Designing an antibody Fv against a cupin domain

The target is a cupin type-2 domain-containing protein. The site spans strands around its mid-sequence and the loops beside them, mixing charged side chains with prolines, glycines and small hydrophobic residues.

Target sequence: MPPIDLTETADALPEAWSSLPLGLPGPTALKVLRMDGRPLPPERHDAAEALLVLDGVLRLLVDGVPVELRAGQLFVVGAGVEHAVAPGSTGTLVLVEPAAAA

Starting Fv: VH: EVQLVESGGGLVQPGGSLRLSCAASGLTISDDDMSWVRQAPGKGLEWVSVFGIGGSINNADSVKGRFTISRDNSKNTLYLQMNSLRAEDTAVYYCARIAVVSDNGVWGQGTTVTVSS VL: DIQMTQSPSSLSASVGDRVTITCRASQSIRFALNWYQQKPGKAPKLLIYAAKNLASGVPSRFSGSGSGTDFTLTISSLQPEDFAIYYCQELYDYLDSMTFGPGTKVDIK

The predicted pose of the binder on its target:
């Protein structure tokens, strides 16, 4: 199977902040999305998720505390931890989270 | 210790050009989003232009096509090239890093541009 | 484009008064709002970022509240140094554009 170019894939997505599963088997999903600078509302999940910035910058409020991720940085948001995307987050974001089955 | 210093303001005739400079110290301008904001005499604040950390550039509709934001990373300096100037462009021009999720905002003291015959 | 309004446009108050200034956005900007104080001949000074967070070095008599479209700056007990113009600013999509409110002038009575 050919390698996946994550930046090209994210750029081709019709909507920002809408993640594309990359088809990995097992209990873990690997996803990619495009960030468009617009904020997202607070959310929390039952399980931890990893956020990897491939290019650009991700600006978060994690329980009200600012966290900034630049290209090549990874942050794990713990289960039940409230987080919101702040304005100015742009580029390509890779997510690792539980697969949607439970 | 973080400082932004604008220069290059002055008196210019309508239709003229001017380049503003913003010298940064205590911060690296390529690490942050940088903006120009202006204030006409006796009026409120108006956003002019932004240079995003990833290289994206946007200008206010009122100056689009006439003003160009740029930066020189080796000089740690932000620029605003202003062409086809109009009387309505008369203002104090501020260079700024705008605070978003923390109190890391910085404003210069401004440079005055006067466009008149 | 997001339109910002402020109310009142001006007010007169005495030292010790509680002052409330409101800011309204034409569409939801969530928490993406700053408050500034500006005195004559000076650059704006950040008071509140992300709607509710007090900037470092700003006295605790200043507070911000609201989200979505309606926001409030409150000065719990006005001091002589607080007579200034106050601006709100939306940052919802600030790499595309940003908008300041028209300002509220707070004068000595």

All structures and binding outcomes here are computed, not measured. Numbering is sequential along each chain. Antibody residues are marked VH or VL, and unmarked residues belong to the target. Each step mutates the running best, initially the starting Fv, and is compared with it.

Q: Does the variant with VH D33G and VL F31L lose or gain predicted affinity?

A: It loses affinity, and no reliable pose emerges. VH D33 in CDR-H1 forms a salt bridge with R59, while VL F31 in CDR-L1 rests against L61, A86 and P87. Glycine removes the charge and leucine offers less surface, so either could be responsible.

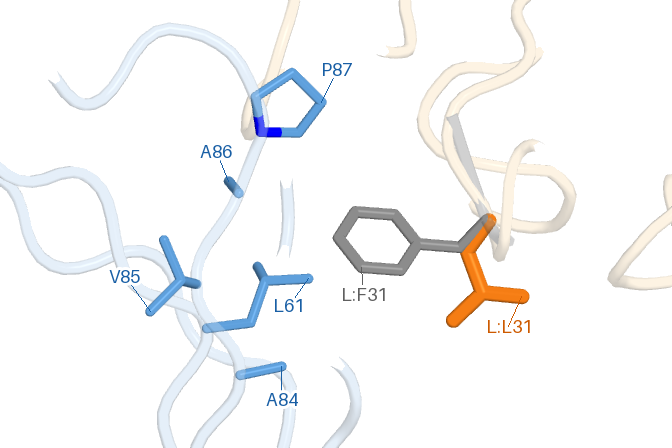
VL F31L overlaid on the earlier pose near target L61, A86 and P87, with the old side chain gray, the new one orange and the target blue. The close-ups each come from a single predicted structure, whose polar contacts are dashed; some don't hold up in repeat predictions, and the text doesn't count them.

Q: How do VH G54K and VL L95Y change predicted affinity?

A: They raise it, and both are kept. In CDR-H2, VH G54 has no stable contact, whereas lysine pairs with D55 and lies along G56, T90 and G91. In CDR-L3, tyrosine extends the leucine's G88 contact to G37 and T90. VL Y94 loses its hydrogen bond to R59. Both new side chains reach more target, but their contributions cannot be separated.

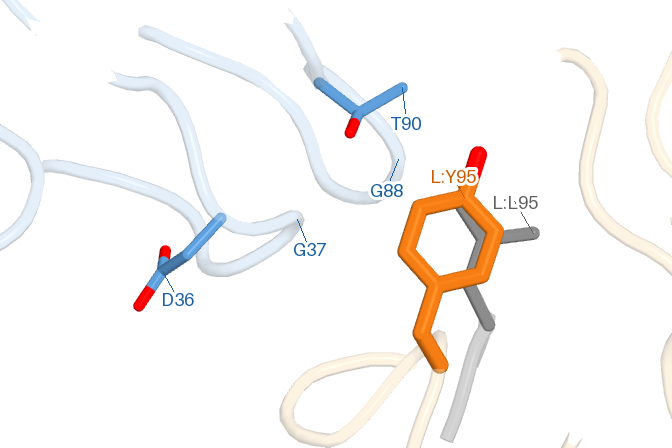
VL L95Y with target D36, G37, G88 and T90.

Q: What is the impact of VH K54G and VL Y95V on predicted binding strength?

A: It decreases sharply, leaving the pose uncertain. Glycine gives up the D55 salt bridge, and valine is probably too short to span G37, G88 and T90.

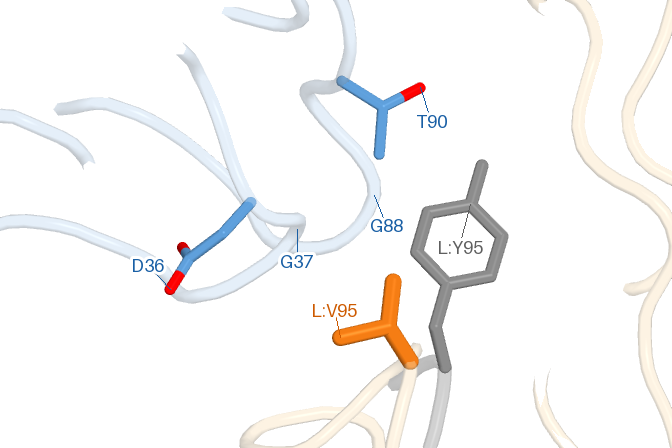
VL Y95V with target G37, G88 and T90.

Q: Is the variant with VH I53S and VH V100L expected to lose or gain affinity?

A: It loses a great deal and has no dependable pose. VH I53 in CDR-H2 contacts V57, and VH V100 in CDR-H3 meets R59, A86 and P87. Serine may sacrifice hydrophobic packing, or leucine may fit poorly.

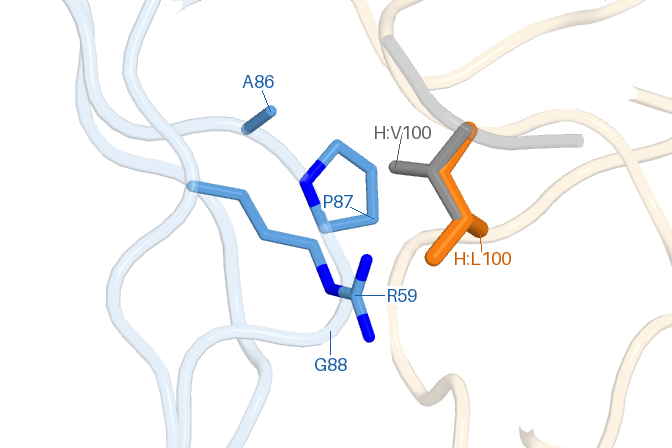
VH V100L with target R59, A86 and P87.

Q: How does VL D93I change modelled affinity?

A: It lowers it, and the placement becomes unclear. The CDR-L3 aspartate forms a salt bridge with R38 that isoleucine cannot make, suggesting that the charge pairing matters.

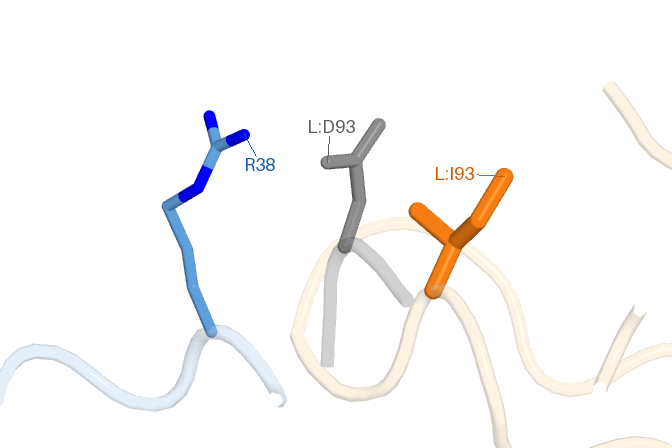
VL D93I beside target R38.

Q: What does VL Y95Q do to computed binding strength?

A: It decreases greatly, with no trustworthy pose. Flexible, polar glutamine is probably a poor substitute for a flat ring over G37, G88 and T90, where the glycines leave backbone exposed.

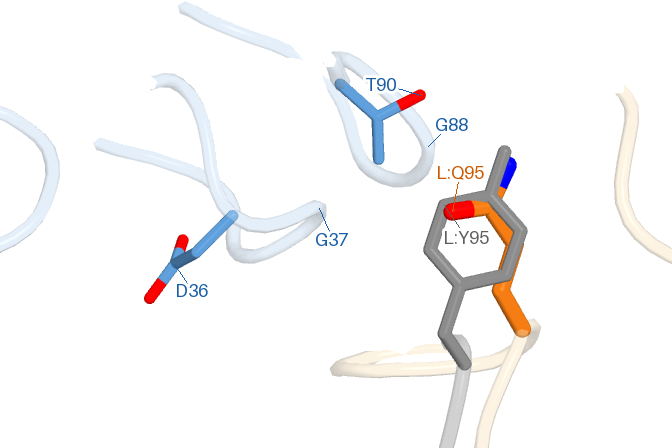
VL Y95Q with target G37, G88 and T90.

Q: Do VL N53T and VL L91T bring a predicted loss or gain in affinity?

A: A large loss, and the pose is unresolved. VL N53 in CDR-L2 has no lasting contact, while VL L91 in CDR-L3 leans on P87. Shorter, more polar threonine may weaken that packing, though neither mutation is tested alone.

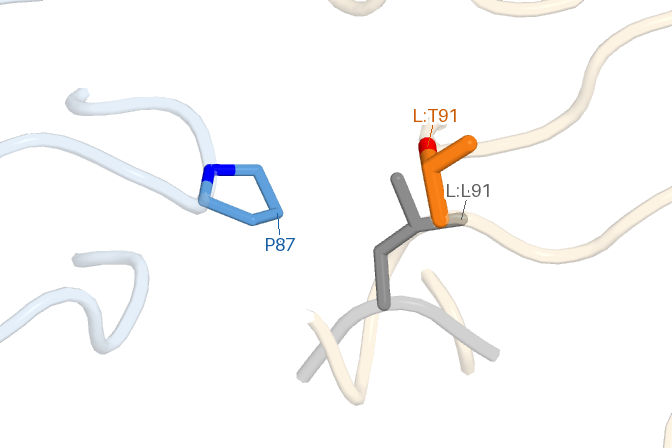
VL L91T beside target P87.

Q: How is VH V101F expected to change affinity?

A: It probably raises it, and joins the running best. This CDR-H3 valine touches R59, L61, P66 and A86. Phenylalanine keeps those and adds L60, V67 and E68, while VH S102 now meets P66. The ring appears to cover strand surface that valine leaves open.

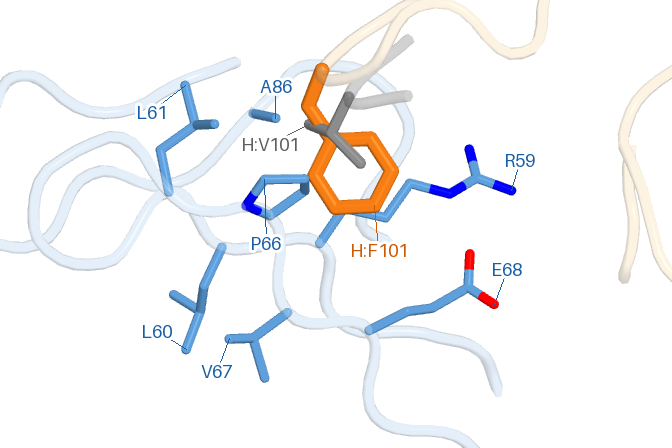
VH V101F with target R59, L60, L61, P66, V67, E68 and A86.

Q: What is the predicted impact of VL Y95I on binding strength?

A: It decreases. The tyrosine covers G37, G88 and T90 and hydrogen-bonds to the G88 backbone, but isoleucine holds no consistent contact. CDR-H2 also loses packing against V57, T90 and G91. VL Y94 regains its R59 hydrogen bond, apparently too little to compensate. Hydrophobicity alone seems insufficient here.

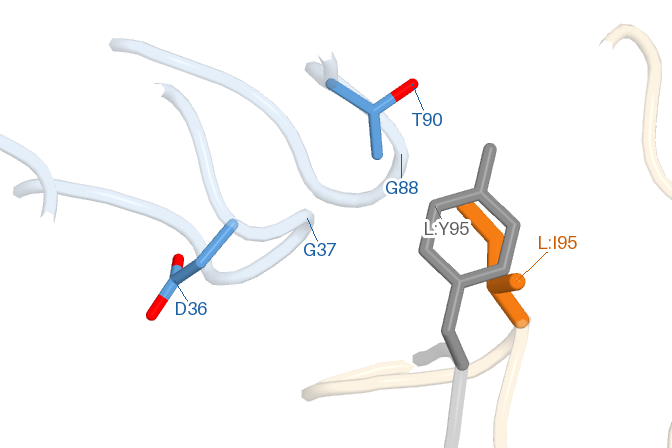
VL Y95I with target G37, G88 and T90.

Q: Does VL L91F lose or gain modelled affinity?

A: It loses heavily, and the Fv cannot be placed reliably. The leucine's packing against P87 may depend on shape, with phenylalanine too bulky for the space.

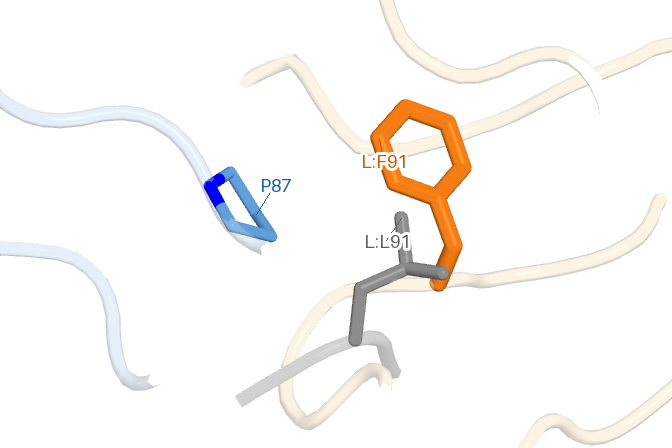
VL L91F beside target P87.

Q: How do VL F31W and VL L91K change computed affinity?

A: They lower it steeply, and no clear pose remains. VL F31 now contacts P39, L61 and A84 through P87, a setting that tryptophan may crowd. Lysine brings a charge to the nonpolar P87 contact. Either could explain the drop.

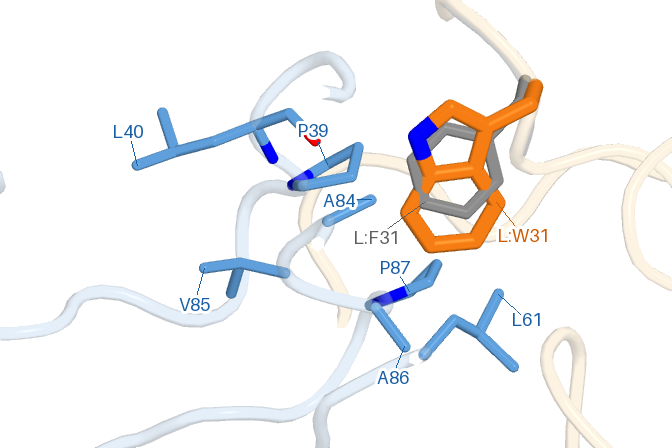
VL F31W overlaid on the earlier pose near target P39, L61 and A84 through P87.

Q: What impact is VL R30I predicted to have on binding strength?

A: It increases, so the mutation is carried forward. The CDR-L1 arginine touches only P41, whereas isoleucine lies against P39, L40 and P41. A hydrophobic side chain plausibly suits this nonpolar stretch better, even though VL F31 loses V85 and P87.

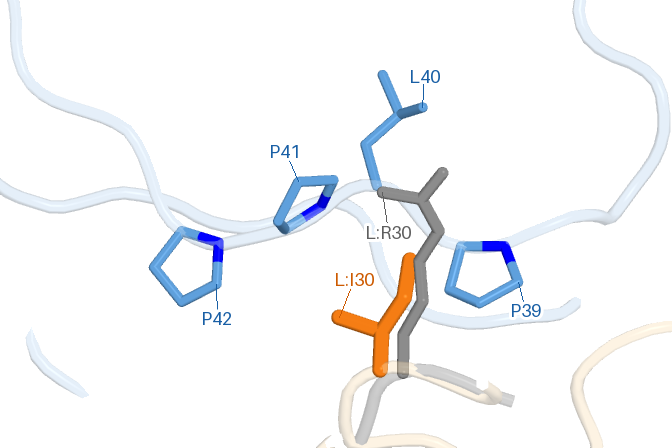
VL R30I with target P39 through P42.

Q: Does VH V100Q lose or gain predicted affinity?

A: Neither, so valine stays. Glutamine retains the P87 contact and adds R59, while VL F31 regains P87. The extra contacts bring no evident benefit.

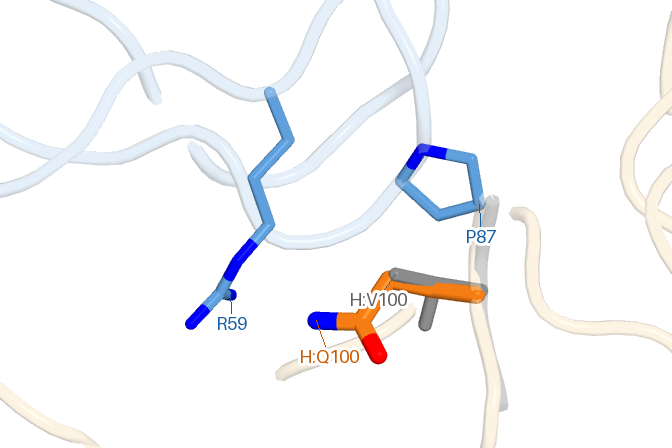
VH V100Q with target R59 and P87.

Q: How does VH S56R change expected affinity?

A: It probably leaves it about unchanged, and is not kept. The CDR-H2 serine has no regular partner. Arginine hydrogen-bonds to the D36 backbone, but VL Y95 loses its packing on G88, perhaps offsetting the new bond.

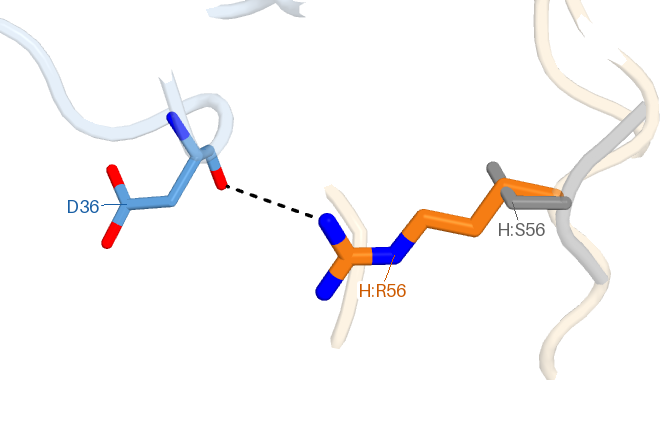
VH S56R beside target D36.

Q: What do VH F101D and VL A32G do to modelled binding strength?

A: It decreases sharply, with no credible pose. VL A32 in CDR-L1 only grazes P39 and P87. Replacing the broad VH F101 contact with a small acid near L61 and E68 is the likelier cause, though it is not isolated.

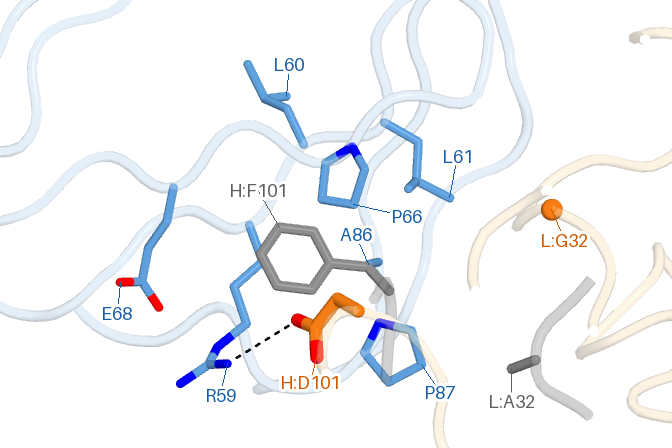
VH F101D and VL A32G with target R59, L61, P66, E68, A86 and P87.

Q: Do VH I53L and VL Y94F lose or gain computed affinity?

A: Neither, and the running best stands. Leucine meets V57 as isoleucine does, and the CDR-L3 phenylalanine keeps the tyrosine's P87 and G88 contacts. The hydroxyl, which is not bonded to R59 in the running best, seems dispensable.

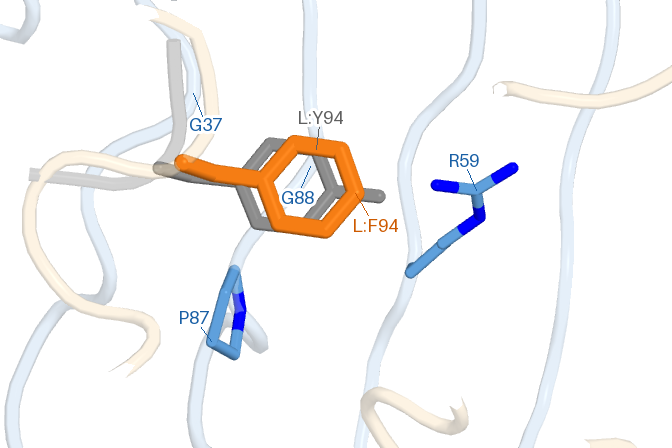
VL Y94F with target G37, R59, P87 and G88.

Q: How do VH S102Y and VL Y92E change predicted affinity?

A: They lower it greatly. In CDR-H3, tyrosine touches only P66, as serine does. In CDR-L3, glutamate keeps P39 but loses the ring's contact with R38 and forms no salt bridge. VH F101 loses V67, and VL F31 trades P39 and A84 for P87. Lost aromatic packing or added bulk could be responsible.

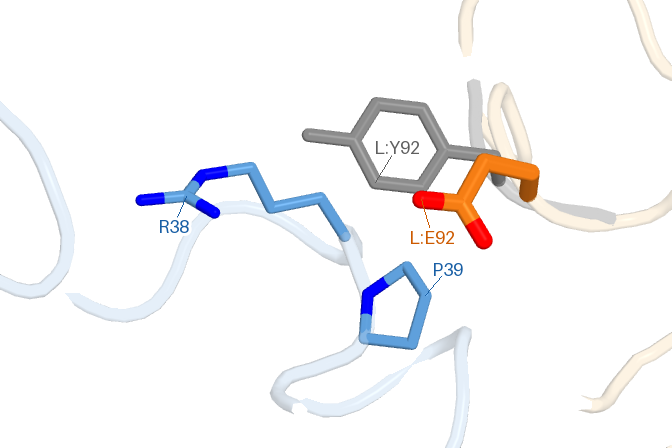
VL Y92E with target R38 and P39.

Q: What is the impact of VH I53L and VL Y49W on predicted binding strength?

A: It increases, and both are kept. VH L53 adds T90 to the V57 contact. Framework residue VL Y49 has no persistent contact, but tryptophan reaches L61 and P66, while VH F101 loses L60 and V67 and VH S102 loses P66. Since VH I53L brought no gain alongside VL Y94F, the larger ring is the likelier contributor, though it is never tested alone.

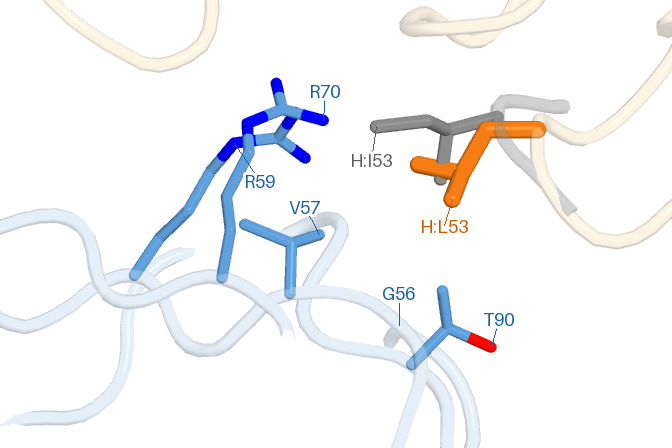
VH I53L with target V57, R59 and T90.

This is the best design overall, carrying VH I53L, G54K and V101F, and VL R30I, Y49W and L95Y. Its predicted binding is far better than the starting Fv's, with moderate confidence in the interface.

Final Fv: VH: EVQLVESGGGLVQPGGSLRLSCAASGLTISDDDMSWVRQAPGKGLEWVSVFGLKGSINNADSVKGRFTISRDNSKNTLYLQMNSLRAEDTAVYYCARIAVFSDNGVWGQGTTVTVSS VL: DIQMTQSPSSLSASVGDRVTITCRASQSIIFALNWYQQKPGKAPKLLIWAAKNLASGVPSRFSGSGSGTDFTLTISSLQPEDFAIYYCQELYDYYDSMTFGPGTKVDIK

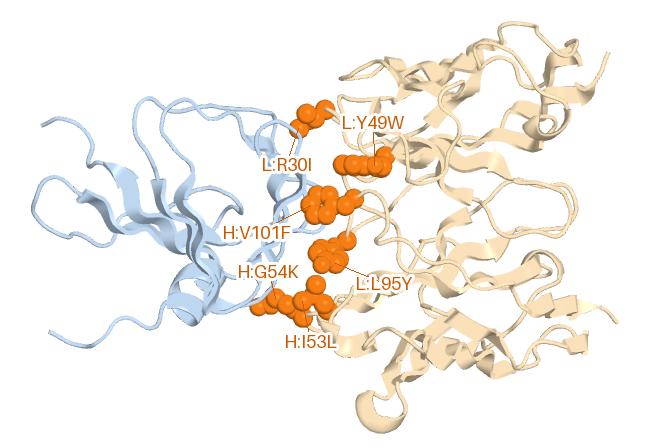
The final complex, with the target pale blue, the binder pale orange and side chains that differ from the start as orange spheres.

For this target, the predictions favor fitted hydrophobic packing supported by charge pairs. The best-supported choices are phenylalanine at VH 101 over R59, L61, P66 and A86, isoleucine at VL 30 along P39 to P41, tyrosine at VL 95 over G37 and T90, leucine at VL 91 against P87, and aspartate at VL 93 opposite R38.

Paired mutations give weaker support to VH K54 opposite D55, VH D33 opposite R59, an aliphatic residue at VH 53 on V57, and the rings of VL F31, VL W49 and VL Y92. VH 56, VH 100 and VL 94 tolerate some substitutions without predicted gain.

The predictions argue against breaking the salt bridges, replacing VL Y95 with a smaller side chain, or enlarging VL L91 to phenylalanine. Charges at VH 101 or VL 91 also look unfavorable, though both appear only alongside another mutation.